A nanobody against a Chloroflexota lysophospholipid acyltransferase family protein

The site on this target, a lysophospholipid acyltransferase family protein from Chloroflexota, poses a problem of mixed chemistry. Its helices and loops place lysines, arginines and glutamates among small hydrophobic side chains and exposed backbone. A binder has to cover the nonpolar patches without stranding charged or polar groups away from water. None of the binders here has been made or tested, and all structures and binding effects are predictions.

Target sequence, possibly one domain of the protein: MKITIFNTPVLSFIFHVLARIVMRLAGWRVDGKLPDIPKYILIGAPHTSNWDFVLFLGVVFALRANVRFMGKAELFRFPVGWFFRYCGGIPVDRKKSTGLVEQMVKICNESDRFILTITPEGTRHHVTEWKRGFYHIAKTAGIPIVMAQVDGKRKTVHILKDAFHPTEDMEADMRAIKGSFEGIVGIKPRRKYITLER

Starting nanobody: QVQLVESGGGLVQPGGSLRLSCAASGFTSGPLYMGWYRQAPGKQRELVARFLLYGRTNYADSVKGRFTISGDNAKNTVYLQMNSLKPEDTAVYYCNALSNIDYDDEEFEDYWGQGTQVTVSS

Modelled complex:
Amino acid sequence: MKITIFNTPVLSFIFHVLARIVMRLAGWRVDGKLPDIPKYILIGAPHTSNWDFVLFLGVVFALRANVRFMGKAELFRFPVGWFFRYCGGIPVDRKKSTGLVEQMVKICNESDRFILTITPEGTRHHVTEWKRGFYHIAKTAGIPIVMAQVDGKRKTVHILKDAFHPTEDMEADMRAIKGSFEGIVGIKPRRKYITLER
Amino acid sequence: QVQLVESGGGLVQPGGSLRLSCAASGFTSGPLYMGWYRQAPGKQRELVARFLLYGRTNYADSVKGRFTISGDNAKNTVYLQMNSLKPEDTAVYYCNALSNIDYDDEEFEDYWGQGTQVTVSS
Repeated sequence: MKITIFNTPVLSFIFHVLARIVMRLAGWRVDGKLPDIPKYILIGAPHTSNWDFVLFLGVVFALRANVRFMGKAELFRFPVGWFFRYCGGIPVDRKKSTGLVEQMVKICNESDRFILTITPEGTRHHVTEWKRGFYHIAKTAGIPIVMAQVDGKRKTVHILKDAFHPTEDMEADMRAIKGSFEGIVGIKPRRKYITLER
Repeated sequence: QVQLVESGGGLVQPGGSLRLSCAASGFTSGPLYMGWYRQAPGKQRELVARFLLYGRTNYADSVKGRFTISGDNAKNTVYLQMNSLKPEDTAVYYCNALSNIDYDDEEFEDYWGQGTQVTVSS
């Protein structure tokens, strides 16, 4: 098992306690539980504020999740590379002939546990189209997608009970996944745009 | 430029077998998925089978147990073994490949072959 800030003894417990305190003082809570399975994609939406990253950290420490995230390979070079890897970062190597999805699926298959966190939205200020890499990672790796609704109105992160399992119909799957976030207002409300269905 | 070349279609009696193959070329990093769709006259194109990385496969319910998809990653080639063929399997079978169109982004595009006719009749 890879050692990260999320599973380092003592330090991870300190951040767990701190996250619970800070979230309670900020009025935020988590509704639901992360599934007790070794591998999945964790998506959070809507992504409406820079504070979404702070909220994300609070949630994952509060739930004691050992999560991973993708980063450009340049971020993982000396001298800061060790820190990003310690935080769960996975370098994406642009010089390889393989694409992002294949690289993540390879790491997933080589790992005993793999919780990859992704924000599928294009921009924080308006949503026109979701990026689809998270879906193809999940489908190719044969792992489910867990959805976390960032509900700014209720100051609650709702972890949806049922993980989504990709089917053969990507367009229907994407509509169902996006539909699970319908009506949820993020930390910072934004002007909605009409999204053309594909 | 990306090309998908199908072969192996033809006429066969009910209960017979055919083996389709599809060779892909022109991909910079190779396709993410390869598979087979079919389109019967007057019907929409439907997924038959898909071959994903690391040997994972998906099948339409109508062909499970009768069709087997396999692949040769070294040659970017996928095969569809069709056994116990039925008249309702009559269709044009298209090879499909899904590949990313940029290296560090999550945009994907489908590529299609010309199609090969499979006819199951007495």

Numbering runs sequentially along each chain and follows no antibody scheme. At the start, the binder's CDR1 touches target S97, V101 and H136, its CDR2 spans helical residues around target V105 and T140, and its CDR3 reaches target R94 and the stretch from K131 to H136. Every substitution is in the binder, and each candidate is compared with the parent, the best design so far.

Candidate 1 changes R to K at position 50 and R to Y at position 56, both in CDR2. After these substitutions, the predicted affinity is lower. In the parent, R50 forms a salt bridge with target E168 while lying near the like charge of K139, and R56 hydrogen bonds to the backbone of target T140 and rests on A141. Lysine keeps the charge, whereas tyrosine lacks arginine's flexible reach toward backbone carbonyls. The candidate has no reliable modelled pose, so its contacts cannot assign the blame. The parent stays.

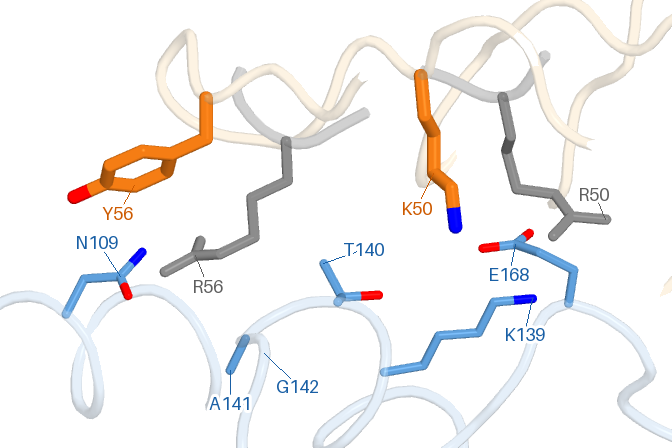
R to K at 50 and R to Y at 56 near target K139, T140, A141 and E168, with old side chains gray, new ones orange and target residues blue. Throughout, dashed lines are the polar contacts of just the one model drawn; some don't hold up in repeat predictions, and the text doesn't count them.

Candidate 2 changes L to N at position 32 in CDR1 and R to N at position 56. In terms of predicted binding, this is a step backward. L32 lies against target V101 and H136, and asparagine would put a polar amide on that patch. At 56, asparagine is probably too short to reach the target backbone. Either could matter, but the pose is too uncertain to tell, and neither is kept.

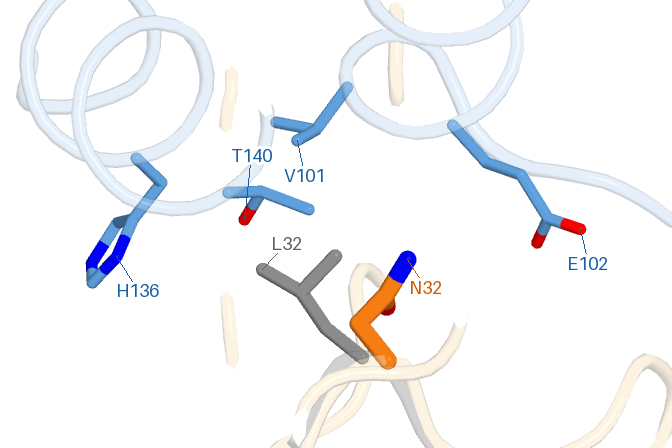
L to N at 32, laid onto the parent's pose, with target V101, E102, H136 and T140.

Candidate 3 changes N to E at position 100 and D to N at position 104, both in CDR3. Owing to this pair, the modelled complex strengthens. N100 has no lasting target contact, but E100 lies against target G99 and L100 and hydrogen bonds to the backbone of target L100 and V101. These residues begin a helix, where free backbone NH groups suit a carboxylate. At 104, a salt bridge with target R94 becomes a hydrogen bond, and binder L32 and Y33 lose touch with target H136. Capping the helix plausibly outweighs these losses, though the substitutions are not separated. Both carry forward.

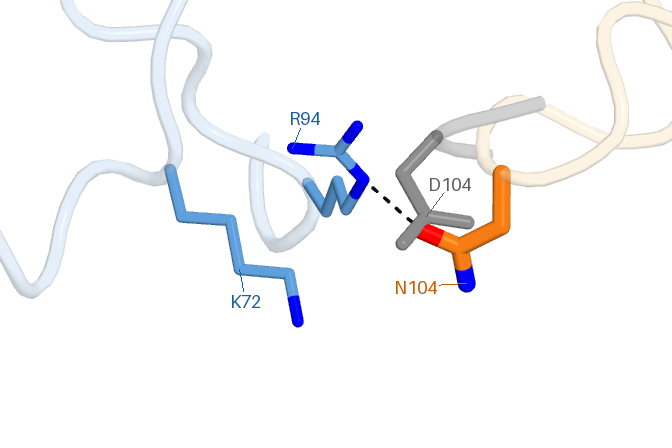
D to N at 104, with target K72 and R94.

Candidate 4 changes L to A at position 53 in CDR2 and R to H at position 56. After these substitutions, the expected affinity is much lower. The parent's L53 touches target E102 and T140, and its R56 hydrogen bonds to the backbone of target K139 and T140. Alanine removes most of a packing side chain, and histidine is shorter than arginine and mostly uncharged. No trustworthy pose emerges to confirm either explanation, and the parent stands.

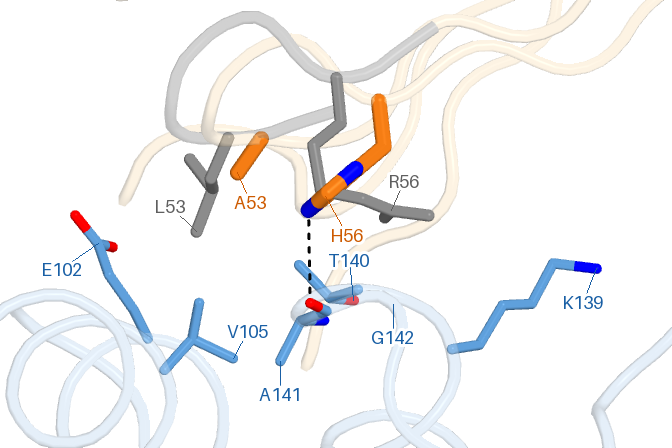
L to A at 53 and R to H at 56, with target E102, V105 and K139 through G142.

Candidate 5 changes S to F at position 29 and G to R at position 30, both in CDR1. For predicted binding, this is an improvement over the parent. S29 hydrogen bonds to the backbone of target S97, while F29 gives up that bond and spreads over target S97, T98 and G99. G30 has no persistent contact, while R30 forms a salt bridge with target E102. Binder L32 and Y33 regain target H136, although CDR2 loses some packing on T140 and K106. Broader cover of the loop and the new charge pair may both contribute. This becomes the parent.

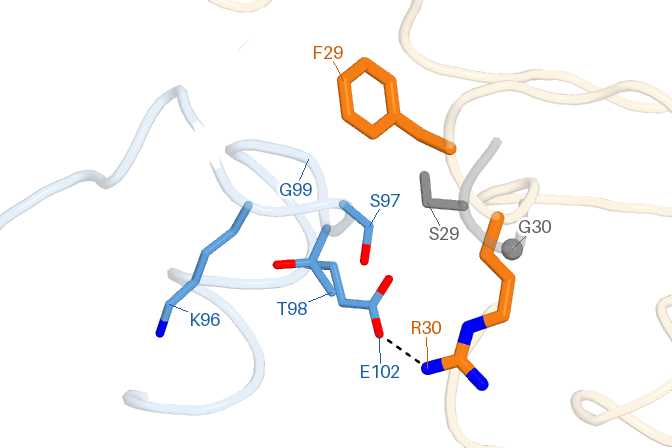
S to F at 29 and G to R at 30, with target K96 through G99 and E102.

Candidate 6 changes Y to Q at position 33 in CDR1 and E to L at position 100. With this pair, the modelled complex weakens greatly. Y33 hydrogen bonds to target H136 and lies against it and K139, whereas Q33 holds no regular contact. The new leucine still touches target L100, but its side chain cannot accept hydrogen bonds from the start of the helix. Losing that cap is a likely cost, with the lost tyrosine contacts possibly adding to it. Both substitutions are dropped.

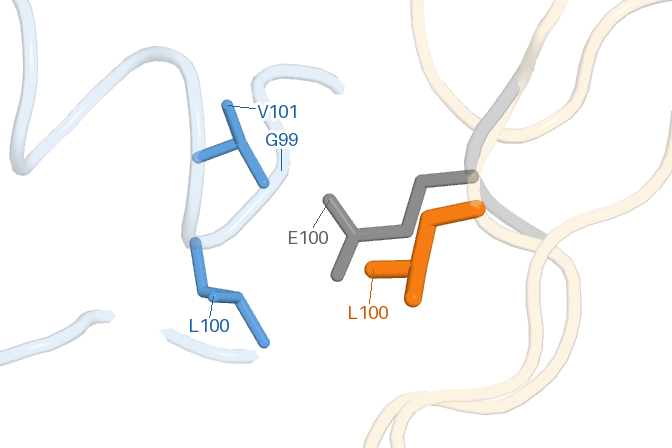
E to L at 100, with target G99, L100 and V101.

Candidate 7 changes L to F at position 52 in CDR2 and D to G at position 105 in CDR3. After these substitutions, the predicted affinity is higher. L52 touches target K139, and the larger F52 covers both K139 and T140, whose side-chain carbons offer a surface for a ring. D105 only grazes target K131, and G105 only grazes target L100 and G133, so any effect there may come through loop shape. Binder Y54 adds packing on target K106 and N109, and L32 on E102, while L32 and Y33 again leave H136. Both substitutions carry forward, with the credit unresolved.

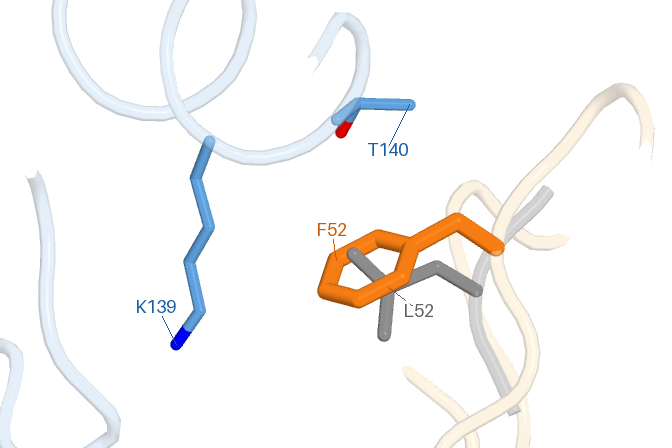
L to F at 52, with target K139 and T140.

Candidate 8 changes Y to F at position 54 in CDR2 and E to Q at position 100. In terms of predicted binding, this is neither a clear gain nor a clear loss. The ring at 54 stays on target V105 and K106 and trades N109 for E102, so its hydroxyl seems dispensable. Q100 keeps the hydrogen bonds to the backbone of target L100 and V101, though it loses the one to E102 and some packing. Accepting hydrogen bonds at this reach may matter more than carrying a charge. The parent is retained.

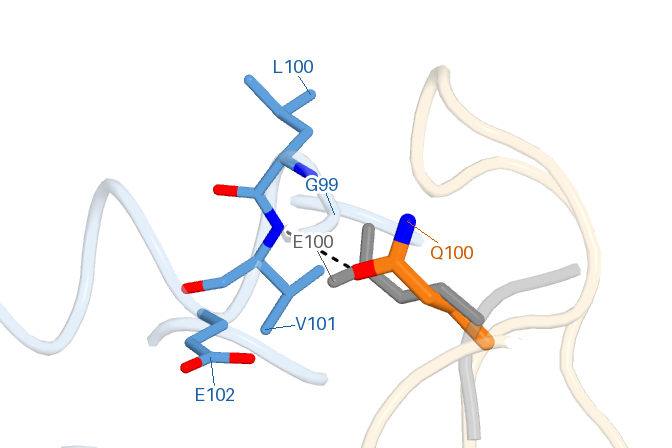
E to Q at 100, with target G99 through E102.

Candidate 9 changes T to I at position 28 in CDR1 and R to K at position 50. With this pair, the modelled complex holds about as well as before. T28 merely brushes target S97, and I28 makes no lasting contact. K50 reproduces the salt bridge with target E168 and remains near K139. Either cation apparently serves, which points to position 56 as the trouble in candidate 1, although that had a different parent. Neither substitution is kept.

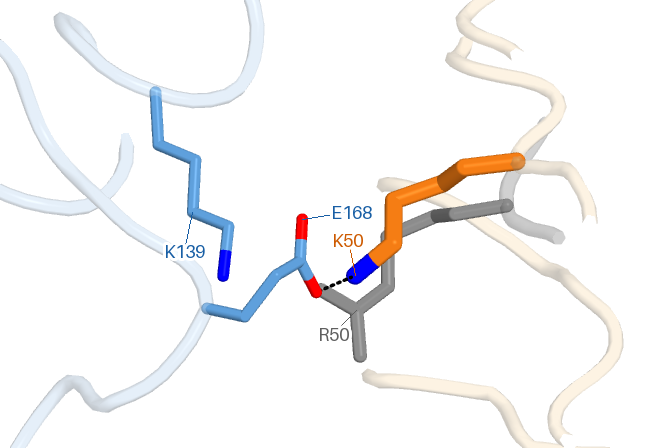
R to K at 50, with target K139 and E168.

Candidate 10 changes R to F at position 50 and Y to R at position 103 in CDR3. After these substitutions, the computed affinity is far lower. Phenylalanine cannot form the salt bridge with target E168. Y103 rests against target R94, so arginine there would bring like charges together. Both are plausible penalties, but no dependable pose is available to check them. The parent stays.

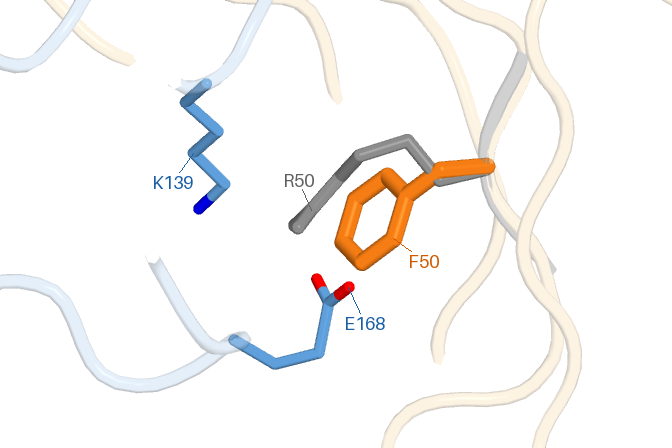
R to F at 50, laid onto the parent's pose, with target K139 and E168.

Candidate 11 changes L to I at position 53, Y to F at position 54 and Y to P at position 103. For predicted binding, this is a step forward. I53 keeps the contact with target E102 but leaves T140. F54 again trades target N109 for E102 while holding V105 and K106, and P103 rests on target R94 as tyrosine does. These small shifts do not explain the gain, though proline might stiffen CDR3 in a useful shape. All three carry forward.

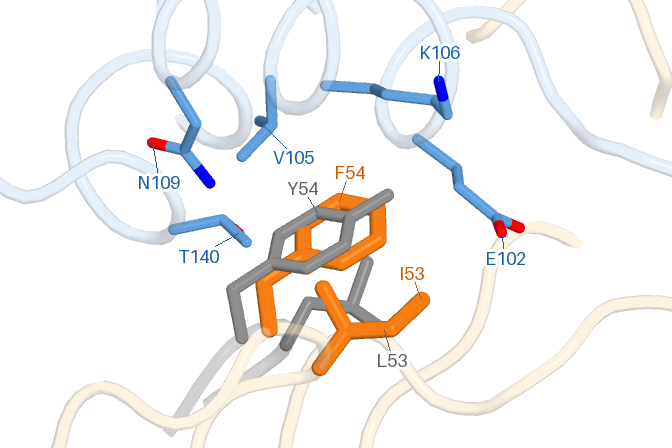
L to I at 53 and Y to F at 54, with target E102, V105, K106, N109 and T140.

Candidate 12 changes R to L at position 56 and L to F at position 98 in CDR3. Owing to this pair, the modelled complex weakens sharply. R56 hydrogen bonds to the backbone of target K139 and T140 and lies over A141 and G142, and a leucine side chain cannot make those bonds. L98 touches target H136, where phenylalanine may be too bulky. The candidate settles into no convincing pose, so both readings are inferences. The parent stands.

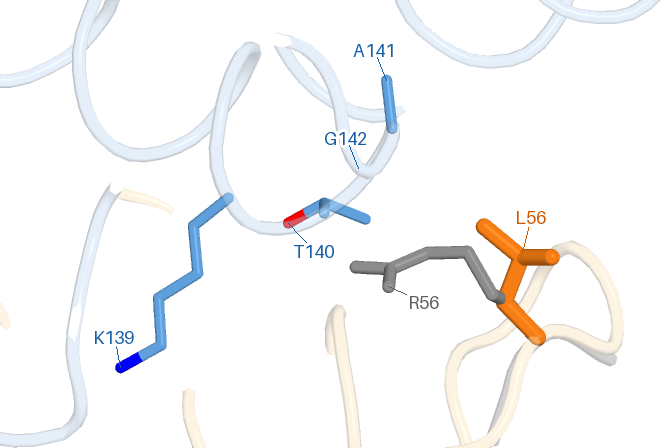
R to L at 56, laid onto the parent's pose, with target K139 through G142.

Candidate 13 changes I to L at position 53 and L to V at position 98. After these substitutions, the predicted affinity is about the same. Either isomer at 53 packs against target E102, while the shorter V98 scarcely reaches target H136. Binder Y33 and Y37 gain hydrogen bonds to target H136 and E168, respectively, and R56 loses its bond to T140 and its packing on A141. These shifts may roughly cancel, and the parent is retained.

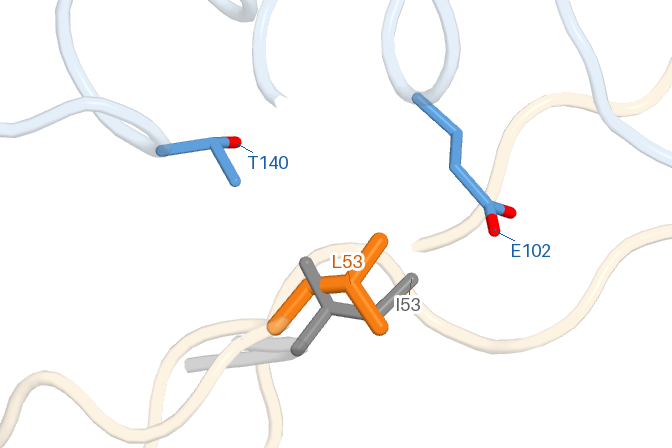
I to L at 53, with target E102 and T140.

Candidate 14 changes F to L at position 52, E to N at position 100 and D to S at position 110 in CDR3. In terms of predicted binding, this is a large step backward. L52 keeps target T140 but loses K139. N100 only skims target G99, with none of glutamate's bonds to the helix backbone. Position 110 has no stable contact in either form, and binder R56 loses its backbone bonds to target K139 and T140. Since glutamine is tolerated at 100, asparagine is probably too short, though the other losses may contribute. None of the three is kept.

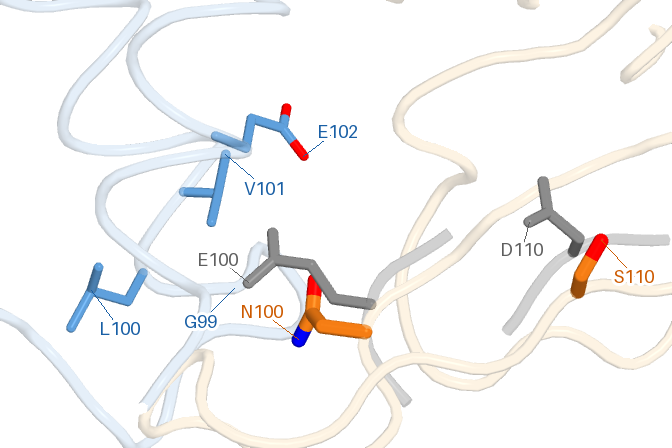
E to N at 100 and D to S at 110, with target G99 through E102.

Candidate 15 changes I to V at position 53, R to Y at position 56 and P to S at position 103. With these substitutions, the modelled complex weakens. V53 makes only glancing contact with target E102 and T140. Y56 keeps none of arginine's hold on target K139 through G142. S103 stays on target R94 and adds a hydrogen bond to its backbone, which apparently does not make up for the losses in CDR2. The parent stays.

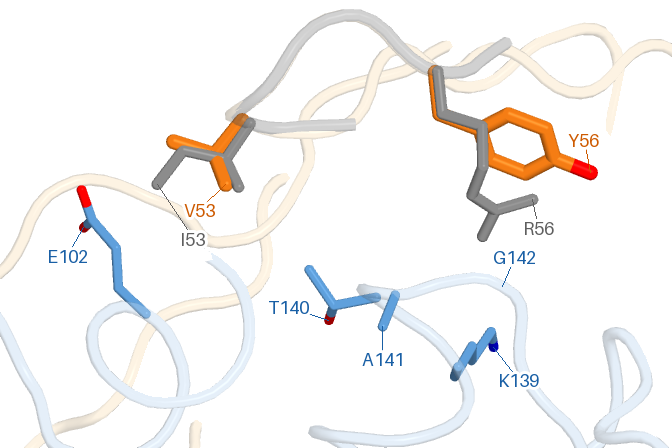
I to V at 53 and R to Y at 56, with target E102 and K139 through G142.

The best design overall is candidate 11, which has a confidently modelled interface and is predicted to bind far better than the start. It carries F29, R30, F52, I53, F54, E100, P103, N104 and G105.

Final nanobody: QVQLVESGGGLVQPGGSLRLSCAASGFTFRPLYMGWYRQAPGKQRELVARFFIFGRTNYADSVKGRFTISGDNAKNTVYLQMNSLKPEDTAVYYCNALSEIDPNGEEFEDYWGQGTQVTVSS

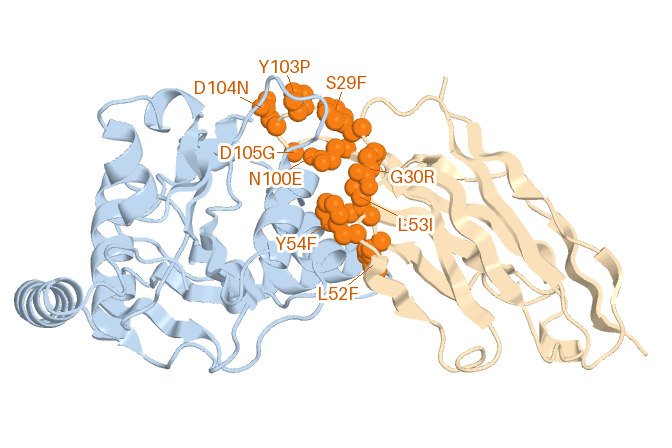
The whole final complex, with the target pale blue, the binder pale orange and side chains that differ from the start as orange spheres.

The predictions favor a binder that meets exposed target backbone with long polar side chains. Binder position 100 wants glutamate, or glutamine, at the helix beginning with target L100. Position 56 wants arginine against the backbone of target K139 and T140: every candidate that replaces it fares worse, although each also carries other substitutions. The favored charge pairs are arginine at 30 with target E102, and arginine or lysine at 50 with target E168.

Around these, the predictions favor nonpolar cover: phenylalanine at 29 on target S97 through G99, phenylalanine at 52 on K139 and T140, isoleucine or leucine at 53 on E102, and an aromatic ring at 54 on V105 and K106. Binder L32 and F108 cover target V101, L98 and F108 meet H136, and P103 rests on R94. With the caution that substitutions always come in groups here, the choices to avoid are a short or nonpolar side chain at 100, any of the tried replacements at 56, a small residue at 53, asparagine at 32, phenylalanine at 98, loss of the cation at 50, and a positive charge at 103 facing target R94.